# A minibinder against a Chloroflexota pentapeptide repeat protein

The target was a pentapeptide repeat-containing protein from Chloroflexota, possibly a single domain of it. Its site ran from a helix and the neighbouring loop, across a series of strands and turns, to a patch of tyrosines and basic residues.

Target sequence: MNKNHLEIILKSDFKDIENWHEQNQYEELDLSGAFFSGKDFSKFDFSRSILDHSTFIDCNLDETVFNSVKFRNATIENVSAKKSIFNRTNFFNSNLKNIDFYGSKFYRCVFTDAKIENISLKSTALYKVSWPATFNHLAN

Starting binder, 75 residues: MSELEKDFRRFLRENRDKIPSYKFGTALHSFMYFAEMKHGLESEEVYKIILRVAERVNEEAARKLKIIKKWLFNY

Modelled complex:
Amino acid sequence: MNKNHLEIILKSDFKDIENWHEQNQYEELDLSGAFFSGKDFSKFDFSRSILDHSTFIDCNLDETVFNSVKFRNATIENVSAKKSIFNRTNFFNSNLKNIDFYGSKFYRCVFTDAKIENISLKSTALYKVSWPATFNHLAN
Amino acid sequence: MSELEKDFRRFLRENRDKIPSYKFGTALHSFMYFAEMKHGLESEEVYKIILRVAERVNEEAARKLKIIKKWLFNY
């Protein structure tokens, strides 16, 4: 975890995050282990963030970008993530519960060993997504 | 010139304003998906071709492709 990165995420709106990316092009946000509850992160660009072991509970992630994001061993629960982009996003061994992914795009994402309960994949685009063996994505 | 090379040259023209911006990285992720799907190529092969094109026509795009390479293939 980089505490300065966490402070920036917590005090910023999505426009402030865009400005941060312009000033720090292609730097990784180290948010490993961060705990987020009840946050509105809609339209944020989290690209290249390390969110391993993080927690998102009761958050809004609508219209958010997660290109090359790591969510290994993360917990994501009671989250709206509509019309979001997940390109090369790694959800290895994550806990995913009560998530609405309506209209989102998943390209080359990894959900290996993820524990998935009650997610919506309605109107999603899926390309080369690795699902856990126990999950039937066609039923969701 | 292959169809992929033509596609990428068009991509660079259409996204010229994004090339100096961090938003070029997001546009490149979208192009990689499009190219892999359309041309039946793996990510590394697409990258190799588009880097060669960028080196010929846009030095800044080529530099950024080299910087972001590690995220174009990682999970």

All structures and outcomes here came from model predictions, and none was measured. Each step mutated the baseline, meaning the best binder found up to that point.

## Contacts around the target's helix

Step 1 made the mutation Y22→R in binder helix 2, where the tyrosine had rested against target E18, H21, E22 and Q25. The variant ranked better and became the baseline. The arginine gave up E18 but hydrogen-bonded to the backbone of target Q25 and S47. Those bonds may have outweighed the cost of approaching target R48, another positive charge.

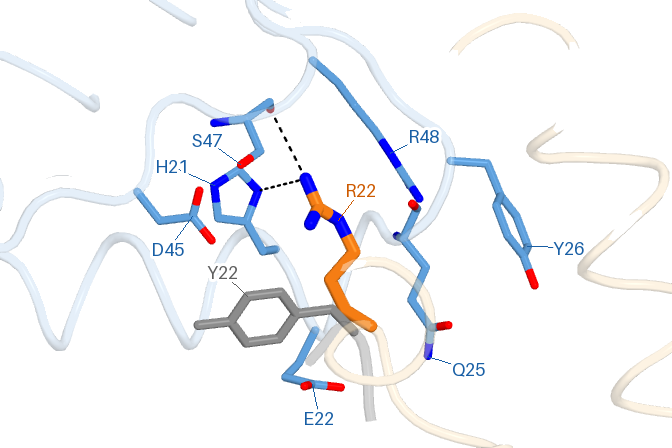
Y22→R near target H21, E22, Q25, S47 and R48, with the old side chain gray, the new one orange and target residues blue. Each close-up shows one of several predicted models, with close polar atoms joined by dashes; some don't hold up in repeat predictions, and the text doesn't count them.

Step 2 combined S21→E, R22→V, S43→A and L72→W. Binder S21 had hydrogen-bonded to target E22, R22 to the target backbone, and S43 to target R88 and R108, while L72 lay against R88. This design scored far below the baseline. The tryptophan kept the leucine's contacts, but the side-chain hydrogen bonds at the other positions disappeared. That loss, with a new acid beside target E22, probably contributed.

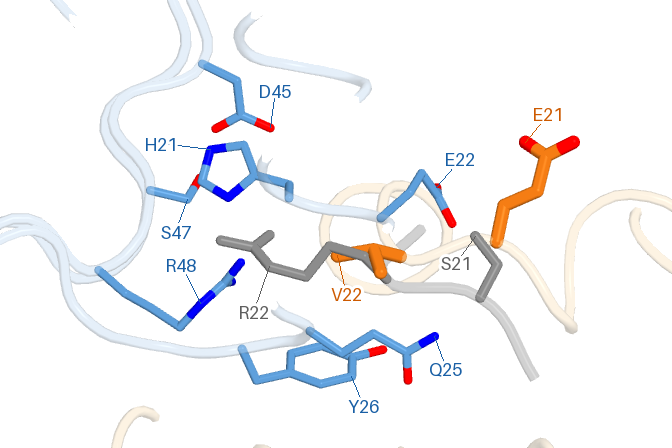
R22→V and S21→E beside target H21, E22, Q25 and Y26.

Step 3 introduced R22→W, E36→V, E42→K and Y75→P. Besides R22's backbone bonds, these positions had supplied salt bridges from E36 to target R88 and R108 and from E42 to R108 and K128, plus Y75's packing on R88 and R108. The result ranked far worse, and the model could not place the binder reliably. Removing both acids and offering a lysine to a positive patch was a plausible cause, though no single mutation could be blamed.

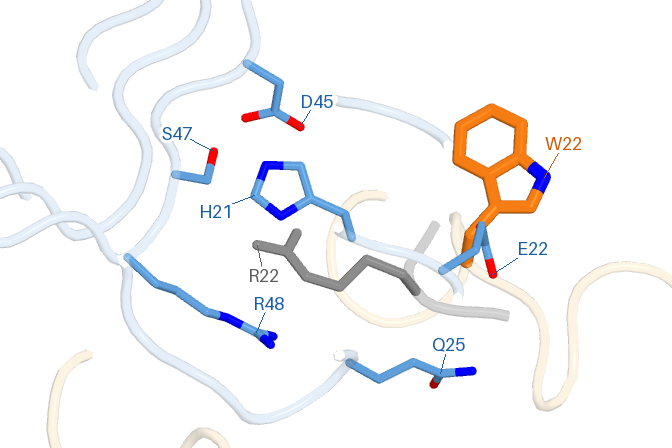
R22→W near target H21, E22, Q25 and R48, with the variant overlaid on the earlier design's pose.

## The middle of the site and the binder's tail

In step 4, H29→N replaced a helix 2 histidine that had touched target N67 and N87 and hydrogen-bonded to S68. It scored above the baseline and was carried forward with R22. The asparagine stayed against N87 and bonded to target R88, while binder T26 gained a hydrogen bond to target N67. A smaller amide seemed to suit this polar stretch, even though binder E36 lost its bridge to R88 and gained one to K128.

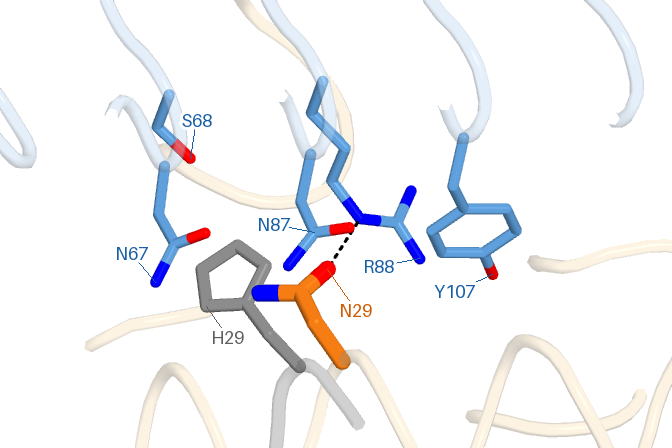
H29→N among target N67, S68, N87 and R88.

Step 5 tried W71→F in helix 4. The tryptophan had covered target Y26, E28, R48 and S68 and donated a hydrogen bond to E28. The mutant ranked far worse. Phenylalanine no longer reached Y26 and had no ring NH to offer E28, which likely mattered in this background. Binder T26 also lost its bond to target N67.

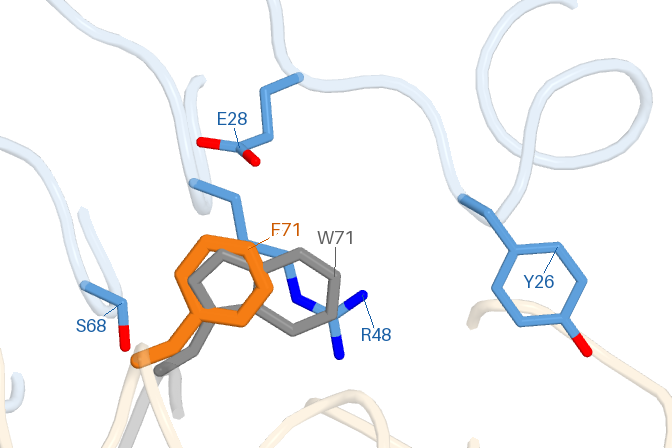
W71→F against target Y26, E28, R48 and S68.

Step 6 changed the binder's last residue, Y75→R. The tyrosine had lain on target R88 and R108, with hydrogen bonds to N90 and the R108 backbone. The design scored far below the baseline. The arginine only grazed N90, presumably because a positive side chain was unwelcome where a neutral ring had rested on two arginines.

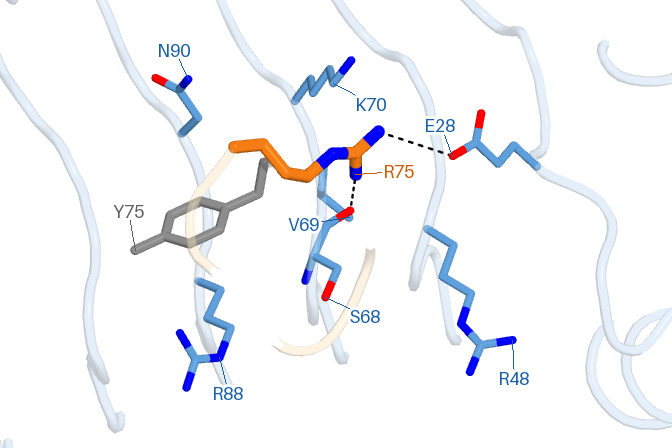
Y75→R with target K70, R88 and N90 among the surrounding residues.

Step 7 made V46→I in helix 3, at a position with no lasting target contact. The ranking was essentially unchanged, and the baseline kept its valine. Isoleucine also stayed clear of the target, so the extra carbon apparently made little difference.

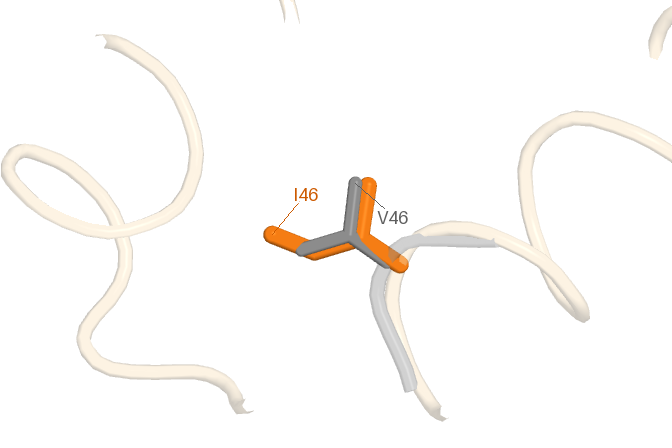
V46→I, with no target residue close enough to draw.

## The tyrosine and arginine patch

Step 8 removed a hydroxyl from helix 2 with Y33→F. Binder Y33 had packed against target Y107 and Y127. The variant ranked far worse. Phenylalanine touched the same pair, so the local contacts did not explain the drop. Elsewhere, binder R22, T26 and N29 lost hydrogen bonds to target H21, N67 and R88, suggesting a shift in how the helix sat.

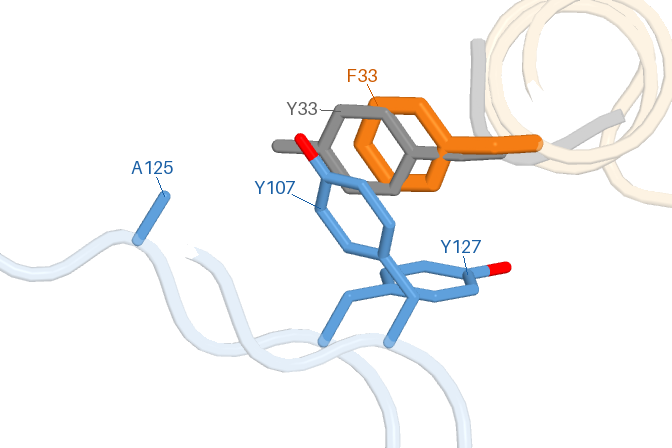
Y33→F beside target Y107, A125 and Y127.

Step 9 grouped P20→V, M37→Q, R63→L and I67→P. Binder P20 had made a backbone hydrogen bond to target Q25, M37 had touched Y127, I67 had rested on Y26, and R63 had brushed Y26. Together the mutations scored far below the baseline. Most of these contacts survived, although binder E36 lost hold of target Y127 and K128. A proline inside helix 4 may have strained the fold, but it was not tested alone.

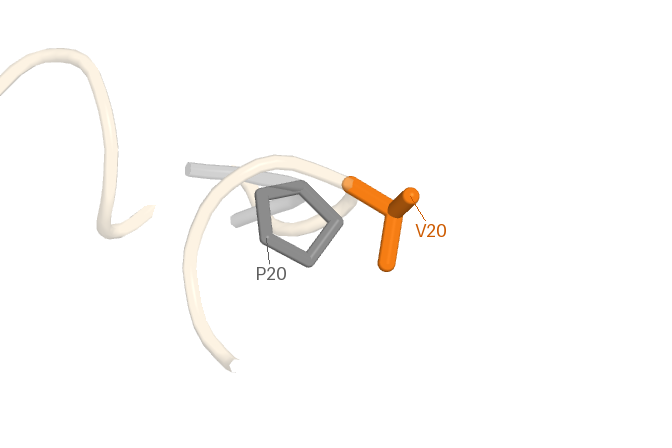
P20→V, with no target residue near enough to appear.

Step 10 was S43→M in helix 3, where the serine had hydrogen-bonded to target R88 and touched R108. This ranked far worse than the baseline. Methionine lay against target Y107 and R108 without the bond to R88, and binder E36 lost its packing on Y107. The longer, nonpolar side chain probably crowded a spot suited to a small hydroxyl.

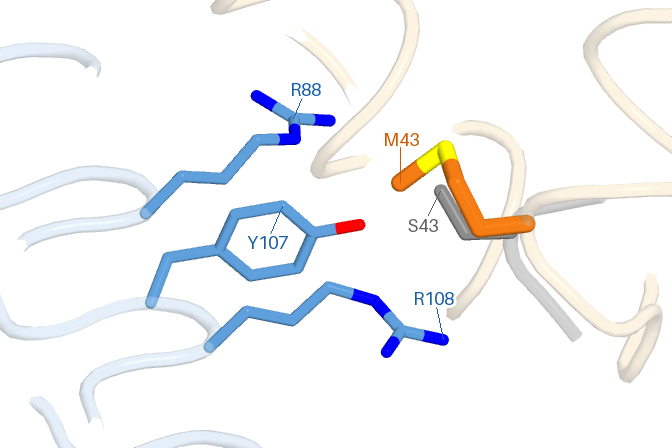
S43→M next to target R88, Y107 and R108.

## Positions facing the Y26 loop and beyond

Step 11 brought together D17→E, R22→Y, V46→I and W71→F. Binder D17 and V46 had made no stable target contact. R22 had touched target H21, Q25 and R48 and bonded to H21 and S47, while W71 had spanned Y26, E28, R48 and S68. The combination scored above the baseline, and all its mutations were kept alongside N29.

The restored tyrosine lay along target E18, H21, E22 and Q25, removing the like-charge pairing with R48. F71 again missed Y26, but binder I68 now packed there, and binder M32 reached target Y107. Since W71→F had fared badly alone, its effect seemed to depend on the other residues, perhaps position 22, which had shared R48 as a neighbour. No mutation could be credited individually.

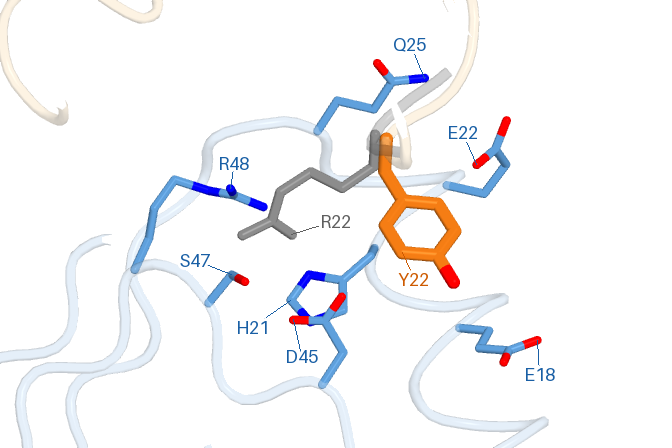
R22→Y near target E18, H21, E22, Q25 and R48.

Step 12 applied N29→S, S30→R, E42→D and F71→W. Binder N29 had bonded to target R88, E42 had bridged R108 and K128, and F71 had covered E28, R48 and S68. S30 had no regular partner. The design ranked far worse. Tryptophan recovered target Y26 and the E28 hydrogen bond, but S29 bonded to N87 instead of R88, R30 found no partner, and D42 lost both salt bridges. Aspartate was probably too short, although the other mutations may have shared in the decline.

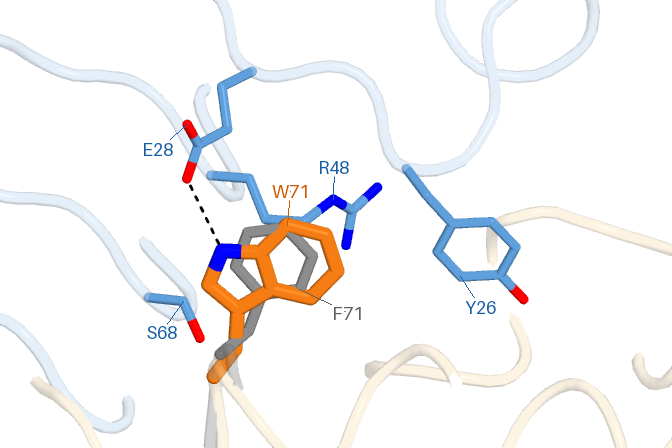
F71→W facing target Y26, E28, R48 and S68.

## Helix 2 and the end of helix 4

Step 13 tested F24→L, at a residue that had only skimmed target Y26. It scored far below the baseline. Leucine made no consistent target contact, and binder Y22, M32 and Y75 lost interactions with target E22, Y107 and T89, respectively. Such scattered effects suggested that the phenylalanine helped hold the binder's own helices in position.

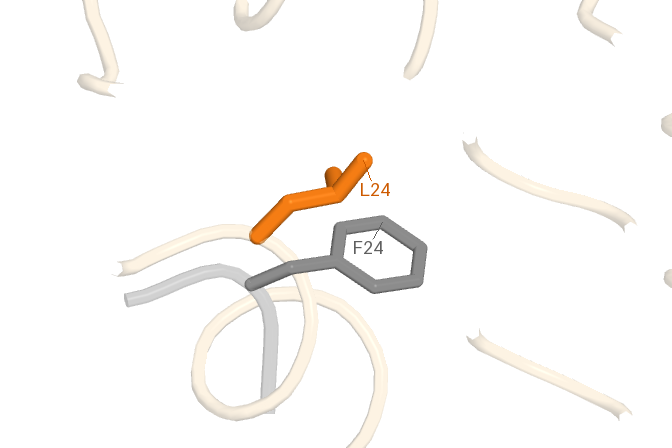
F24→L with the old binder overlaid on the new pose and no target residue close enough to draw.

Step 14 combined F24→Q, M32→Q, Y33→W and I67→V. Binder F24 and I67 had been near target Y26, M32 had packed on Y107, and Y33 on both Y107 and Y127. The variant ranked far worse, with no trustworthy binding arrangement predicted. Polar replacements for F24 and M32, or the bulkier ring at 33, could each have disrupted packing.

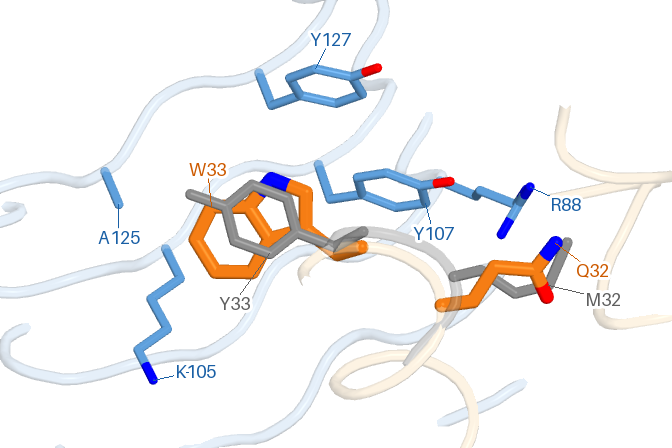
Y33→W and M32→Q near target R88, K105, Y107 and Y127.

Step 15 made Y33→I, again replacing the ring that lay on target Y107 and Y127. The mutant scored below the baseline, though not drastically. Isoleucine still touched both tyrosines, yet binder T26 and N29 lost their hydrogen bonds to target N67 and R88, as they had with phenylalanine. Hydrophobic contact alone was apparently insufficient. Both replacements lacked the hydroxyl, but the contacts showed no specific role for it.

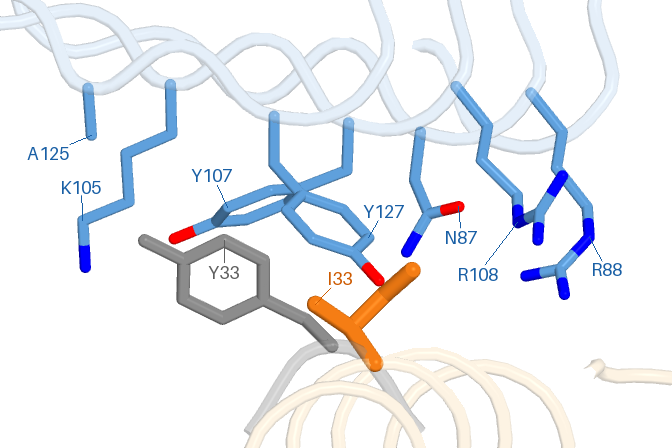
Y33→I near target R88, Y107, A125 and Y127.

Step 16 joined F24→L, E42→N, L72→F and F73→N. Binder E42 had bridged target R108 and K128, L72 had packed and backbone-bonded at R88, and F24 and F73 had lightly touched Y26 and R88, respectively. This set ranked far worse. F72 preserved the leucine's contacts, while neither N42 nor N73 held on to the target. The missing salt bridges were a likely burden, as was F24→L, which had already been costly alone.

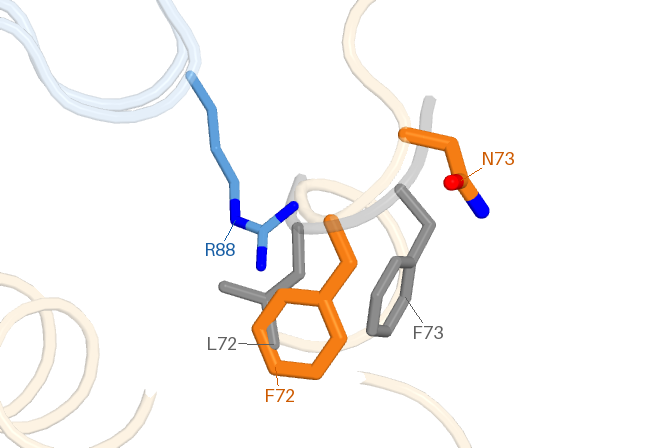
L72→F and F73→N beside target R88.

## What the target wanted

The best design came from step 11 and differed from the start by D17→E, H29→N, V46→I and W71→F. It ranked far better than the starting binder, and its interface was predicted with confidence.

Final sequence: MSELEKDFRRFLRENREKIPSYKFGTALNSFMYFAEMKHGLESEEIYKIILRVAERVNEEAARKLKIIKKFLFNY

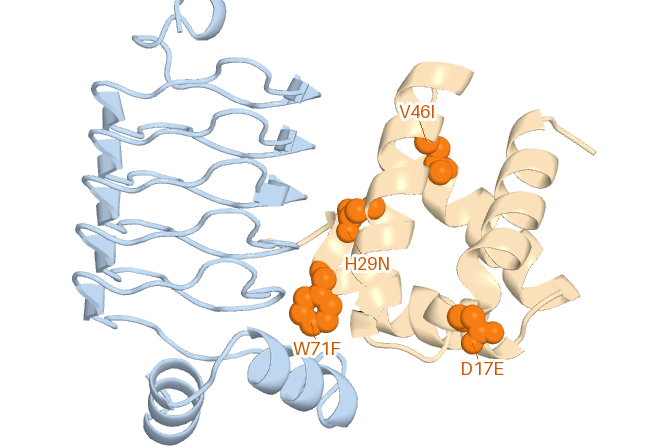
The final complex, with the target pale blue, the binder pale orange and side chains differing from the start as orange spheres.

At the target's basic patch of R88, R108 and K128, the predictions favored glutamates at binder positions 36 and 42, a small hydroxyl at 43 and tyrosine at 75. The glutamates were changed only in groups, so their case was less direct. In the middle of the site, asparagine was preferred to histidine at binder position 29, with T26 bonding to target N67. Target Y107 and Y127 were best served by binder Y33, flanked by M32 and M37.

Binder positions 22 and 71 depended on context. The best pairing put tyrosine along the target's helix and phenylalanine over target E28, R48 and S68, with binder K64, I67 and I68 covering target Y26.

The predictions argued against positive residues facing the basic patch, a shorter or neutral residue at 42, methionine at 43, and replacing Y33. They also favored keeping binder F24, even though it hardly met the target.